The starting design was a 79-residue helical minibinder, modelled against a TfoX N-terminal domain-containing protein from Euryarchaeota. Every gain or loss in binding described here is a computed estimate, as is every structure; none was measured.

Target sequence: MPFYTETESQQVREKFEEIVLPWPEVTKKKMFGSPTYSARGTIFAMLVNGGIILSQLDEAQKAALLSGTDAEYFVAHGRVIKKWVLIRIQDTGEVERFIPFIEASYHRAMK

Starting design: SEEAEEREFRRLLREFEEIAREAFDDDLSDEEAARRVRRFNKRDVDIMYRYEDELSDEVLPIYKFALYLLEEEERRRRR

The predicted pose of the binder on its target:
Amino acid sequence: MPFYTETESQQVREKFEEIVLPWPEVTKKKMFGSPTYSARGTIFAMLVNGGIILSQLDEAQKAALLSGTDAEYFVAHGRVIKKWVLIRIQDTGEVERFIPFIEASYHRAMK
Amino acid sequence: SEEAEEREFRRLLREFEEIAREAFDDDLSDEEAARRVRRFNKRDVDIMYRYEDELSDEVLPIYKFALYLLEEEERRRRR
């Protein structure tokens, strides 16, 4: 079972890309089937079925997401990738809720 | 020993970094990268997990895929 499929996640991907692709120096590359987004060559986000992984948040930003939303750590094979936070997205309207955090990840990648 | 494990981590890290670099530069297809990642066993991935804080942003997707492969192998064995 791949982490990402267009069948499940195309609408979220299209909404996410509508927001981030216009931002300066953003590039996209598919890695093992998952759309992966970089700013100045530093990955700041990845898409999986069920949500968006943000990879450049600081500890305060991660804590705010984890305590205030349905966000969680990304887990595979029982192992946590502590640097990442997974934002749960059930429909495309939810993506806009998280723009401040998506922007924060992007801005840290730009530094 | 701890020193021996750290040396093994550095060797594994270099291999993961090479896979990531070649995939990023389009010198290695996703399929070829996946085949190289499949050669790492559970012990190798466990070592990478113990040193997760030292994994670069570009290596983390490779590591994520390695975790996926272990999960798939475990599911297959339970059947």

Helix 4 of the binder supplied much of the interface. Its L60 and K64 lay against the target's W84, with K64 also reaching F3 and F74, while its L67, L70 and E71 gathered around the target's H77. From helix 3, D46 formed a salt bridge with the target's R79, and Y49 rested on the same arginine. The binder's D30, A33, I62 and F65 surrounded the target's F32, and its loop residue D26 paired with the target's K29.

Each mutant was built from, and compared with, the best design so far, called the incumbent.

## Mutant 1

A33→I + I62→M greatly reduced predicted binding. Both positions had touched the target's F32. I33 still did, but M62 left the ring and only grazed the target's M31, suggesting poorer packing around F32. The starting design remained the incumbent.

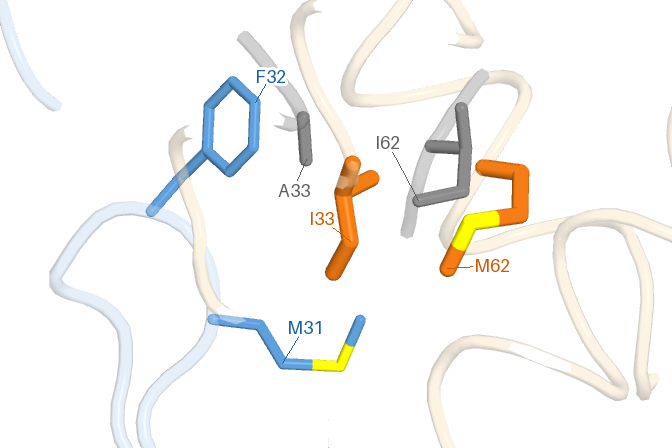
A33→I + I62→M near the target's M31 and F32, with old side chains gray, new ones orange and target residues blue. Here and below, any dashes link polar atoms that lie close in one sampled model; the text follows the consensus of the predictions, so the two can differ.

## Mutant 2

With Y63→L + K64→L + L67→A, predicted affinity was much lower. L63 lost the tyrosine's contact with the target's I81, and L64 traded the target's F3 for I81. The short A67 kept the target's H77 but no longer reached A76 or R79. Thinner packing along helix 4 may have been the cost.

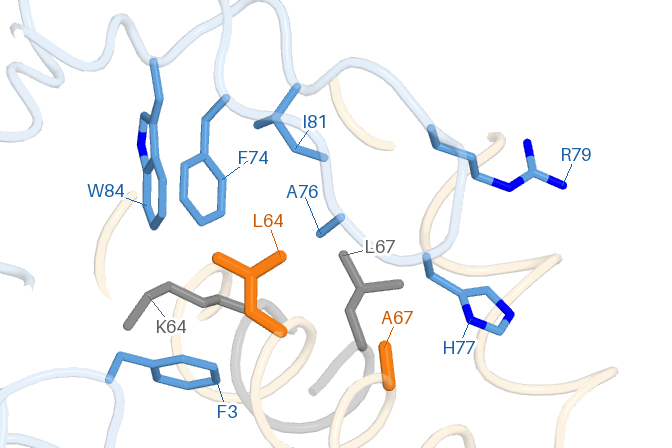
K64→L + L67→A with the target's F3, F74, H77, R79 and W84.

## Mutant 3

Y49→T + L70→V was expected to reduce affinity sharply. No reliable bound arrangement emerged, leaving the new contacts unknown. Both changes shortened side chains that had rested on the target, at R79 and H77 respectively, and both introduced β-branched residues, which tend to suit helices less well.

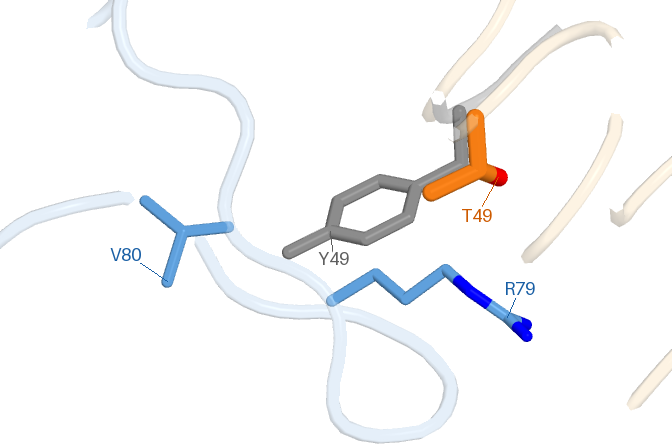
Y49→T overlaid on the incumbent's pose, near the target's R79 and V80.

## Mutant 4

Predicted binding fell steeply with A33→L + E52→R, and the binder could not be placed with confidence. E52 had touched the target's I81 and hydrogen-bonded to the backbone of K82. An arginine might be repelled by the target's K82 and K83, though the larger residue at position 33 could also have been responsible.

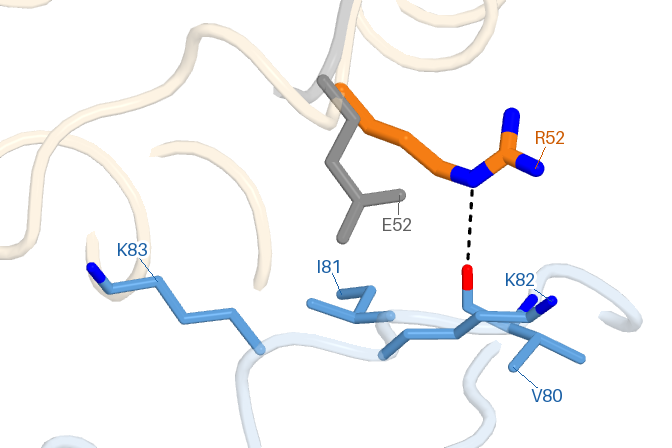
E52→R beside the target's V80, I81, K82 and K83.

## Mutant 5

A33→M + A34→L + K64→L gave far lower predicted affinity. L64 kept the lysine's aromatic partners on the target. In helix 2, M33 stayed on the target's F32, but L34 found no lasting contact and the binder's D30 lost its hydrogen bond to the F32 backbone. The added bulk may have unsettled this helix.

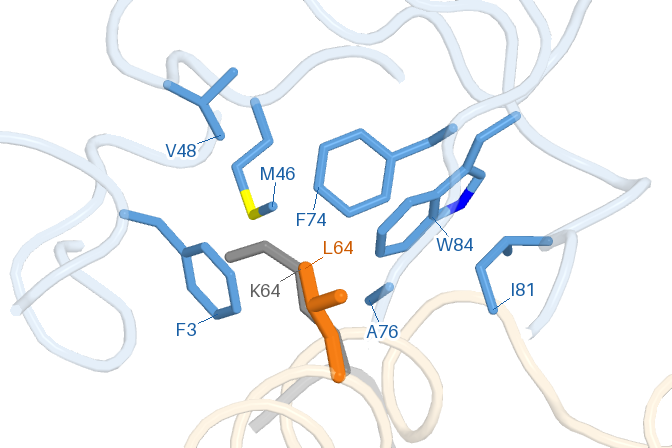
K64→L among the target's F3, F74 and W84.

## Mutant 6

For A33→W + D46→K + E71→N, predicted binding was severely reduced, with no trustworthy model of the complex. The changes put a bulky ring by the target's F32, replaced the acidic partner of its R79 with a positive charge, and shortened a side chain that had bonded to its H77 backbone. Any of these could have hurt.

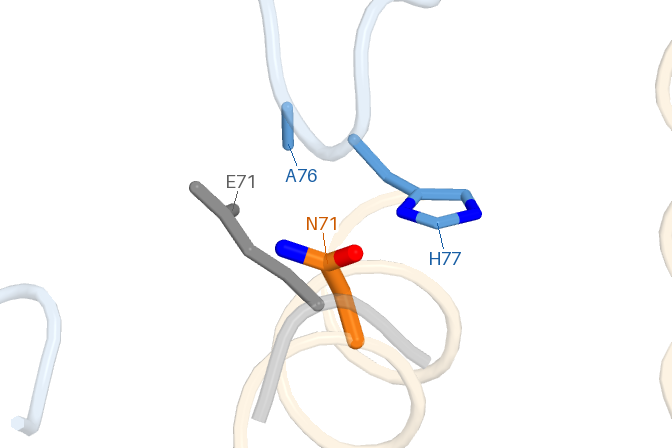
E71→N superimposed on the incumbent's pose, by the target's A76 and H77.

## Mutant 7

A33→V + Y49→L + E52→V was expected to reduce affinity greatly. The binder's position was again uncertain. Leucine lacks the flat ring that had lain against the target's R79, and valine cannot make the glutamate's hydrogen bond to the target's K82, but the effects could not be separated.

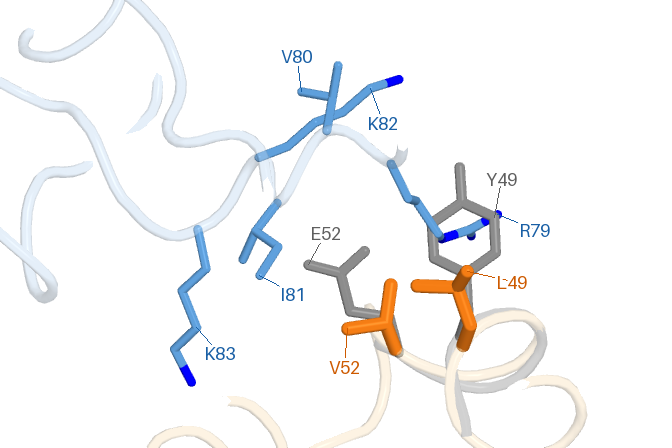
Y49→L + E52→V along the target's R79 to K83.

## Mutant 8

Predicted affinity was much lower for A33→I + E71→R. I33 stayed on the target's F32. R71 touched the target's H77 without the glutamate's hydrogen bond to its backbone, and the binder's Y63 and L70 lost their hold on the target's I81 and H77. A looser fit along that stretch was a plausible cause.

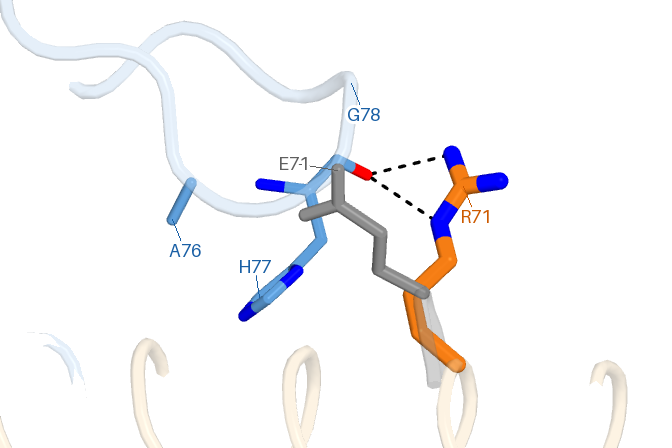
E71→R next to the target's A76, H77 and G78.

## Mutant 9

D57→Q + K64→M + E71→Q reduced predicted binding by a wide margin. Q57 exchanged a hydrogen bond to the target's Q56 for bonds to S55 and W84, M64 added the target's M46, and Q71 hydrogen-bonded to H77. The binder's E72 lost its bond to the target's M1, but overall the contacts did not explain the drop.

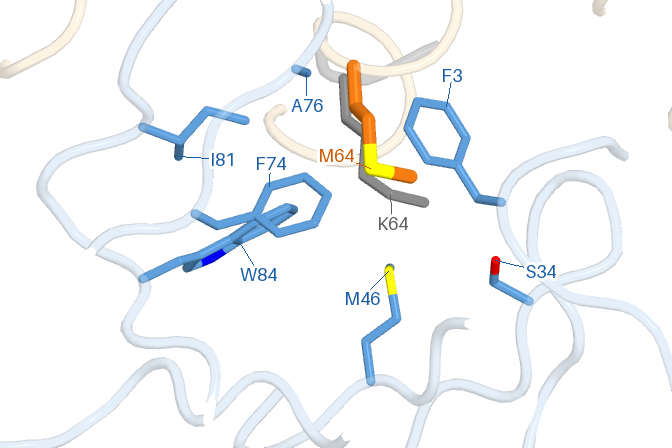
K64→M with the target's F3, M46, F74 and W84.

## Mutant 10

With F24→N + D57→A + L67→F, predicted affinity was far lower, and no dependable pose was found. A57 could not reproduce the hydrogen bond to the target's Q56, and F67 brought a rigid ring to the site near its H77. F24 had hardly met the target, so replacing it may instead have disturbed the binder's own packing.

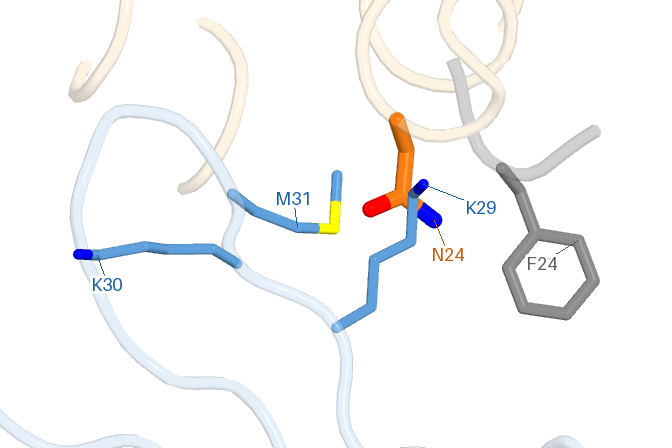
F24→N laid onto the incumbent's pose, near the target's K29, K30 and M31.

## Mutant 11

E58→L + K64→A + L67→F brought a large reduction in predicted binding. L58, like the glutamate, only skimmed the target. A64 kept the target's W84 but lost F3 and F74, and F67 lost the target's A76. Alanine was probably too short to span the aromatic patch.

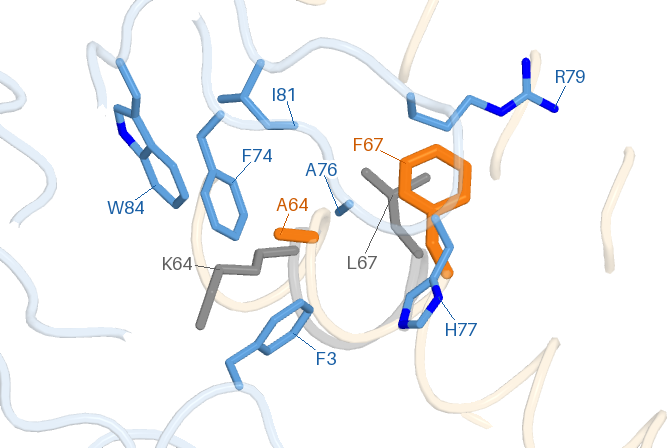
K64→A + L67→F with the target's F3, F74, A76, H77, R79 and W84.

## Mutant 12

A34→L + K42→L + L70→V was expected to reduce affinity substantially, and yielded no convincing complex. Removing K42 should have eased repulsion from the target's R79. Any such benefit was apparently outweighed, perhaps by extra bulk near the target's F32 or a shorter reach toward its H77.

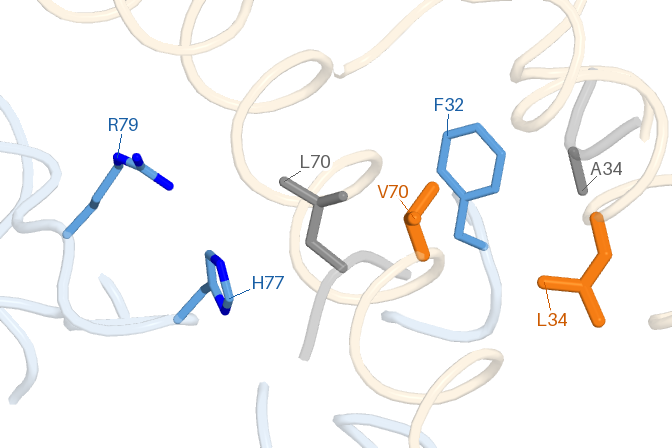
A34→L + L70→V overlaid on the incumbent's pose, with the target's F32, H77 and R79.

## Mutant 13

Predicted binding was strongly reduced by D26→G + L67→M. Glycine gave up the salt bridge to the target's K29, whereas M67 kept the leucine's partners and added the target's I81. The lost charge pair or a floppier loop may have mattered. The starting design was still the incumbent.

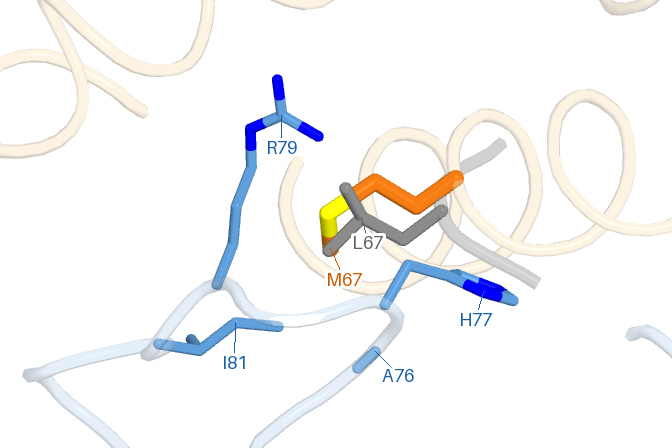
L67→M beside the target's A76, H77, R79 and I81.

## Mutant 14

F65→Y + Y68→S improved predicted binding. Y65 kept the target's F32 and also reached F3, while S68 still touched the target's P2 and F3 but let go of M1. The binder's D30, V37 and P61 gained contacts with the target's M31, F32 and M46, respectively. The smaller serine may have let the binder settle closer, although neither change was tested alone. This mutant became the incumbent.

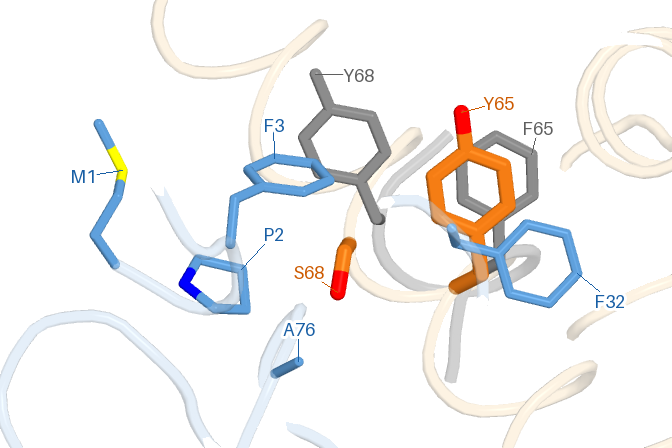
F65→Y + Y68→S with the target's M1, P2, F3 and F32.

## Mutant 15

Against the new incumbent, Y49→F + E58→K had lower predicted affinity. F49 still lay on the target's R79, and K58 merely brushed its G41. Elsewhere, the binder's Y65 lost the target's F3 and L67 lost I81. The contacts did not reveal whether the missing hydroxyl or the reversed charge was responsible.

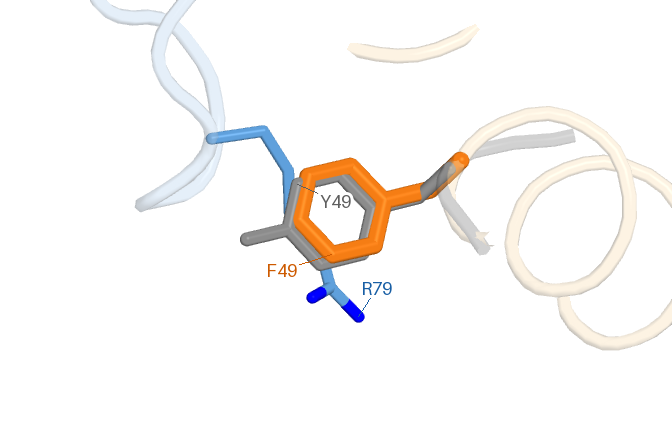
Y49→F against the target's R79.

## Mutant 16

Y49→F + K64→L + L67→W reduced predicted binding greatly. F49 added the target's I81, while W67 lost it. L64 exchanged the target's M46 and a backbone hydrogen bond to P2 for contact with F3. Farther away, the binder lost its salt bridge to the target's K29 and hydrogen bond to F32, perhaps because the bulky tryptophan altered its seating.

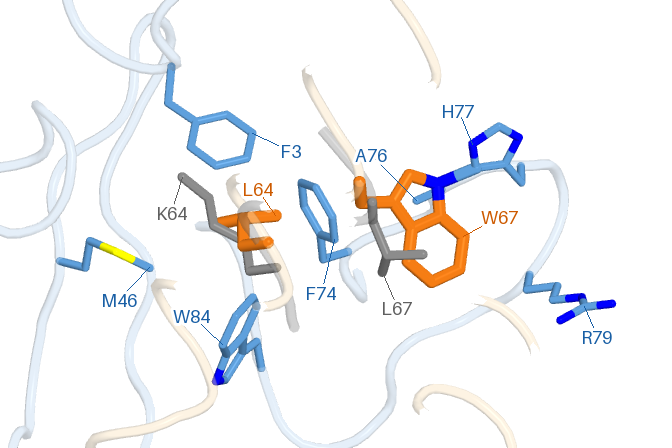
K64→L + L67→W with the target's F3, F74, H77, R79 and W84.

## Mutant 17

E52→V + P61→V + K64→L was expected to enhance affinity. The binder shifted: V61 met the target's F32 and W84, leaving M31 and M46, and L64 nestled against F3, F74 and W84. V52 made only glancing contact, like the glutamate in the incumbent. The binder's F24 gained the target's M31 and I43, and D27 took over the K29 salt bridge.

Replacing proline may have regularized helix 4, while leucine offered the aromatic patch an uncharged partner. However, K64→L and E52→V had both appeared in mutants with lower predicted affinity, so the gain could be assigned only to the combination. This mutant became the incumbent.

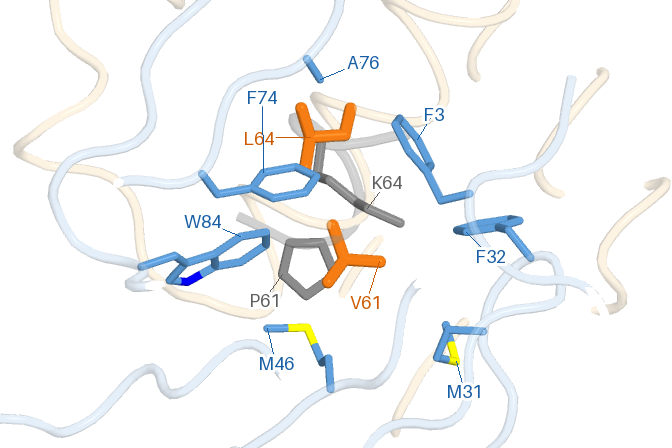
P61→V + K64→L among the target's F3, M31, F32, F74 and W84.

## The final design

Mutant 17 was the best overall, carrying E52→V + P61→V + K64→L + F65→Y + Y68→S. Its interface was modelled with confidence, and its predicted affinity was far higher than that of the starting design.

Final sequence: SEEAEEREFRRLLREFEEIAREAFDDDLSDEEAARRVRRFNKRDVDIMYRYVDELSDEVLVIYLYALSLLEEEERRRRR

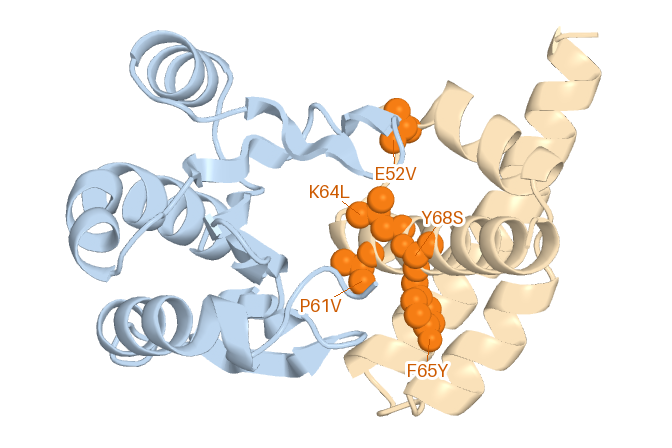
The final complex, with the target pale blue, the binder pale orange and the changed side chains as orange spheres.

The predictions favored a helix 4 that covered the target's aromatic residues with moderately sized hydrophobic side chains: L60, V61 and L64 on W84, with L64 extending to F3 and F74. Around the target's F32, they favored V61, I62, Y65 and a small A33. A small polar S68 hydrogen-bonded to the target's H77, alongside packing from L67 and E71.

Acidic side chains suited the basic rim, where the binder's D27, D46 and D57 paired with the target's K29, R79 and K83, respectively. The binder's Y49 and Y63 also engaged R79.

The predictions argued against enlarging binder positions 33 or 34, replacing Y49, D57, L67, L70 or E71, cutting position 64 down to alanine, or adding positive charge near the target's R79 to K83. Because every mutant combined several changes, these remained patterns across combinations rather than verdicts on single residues.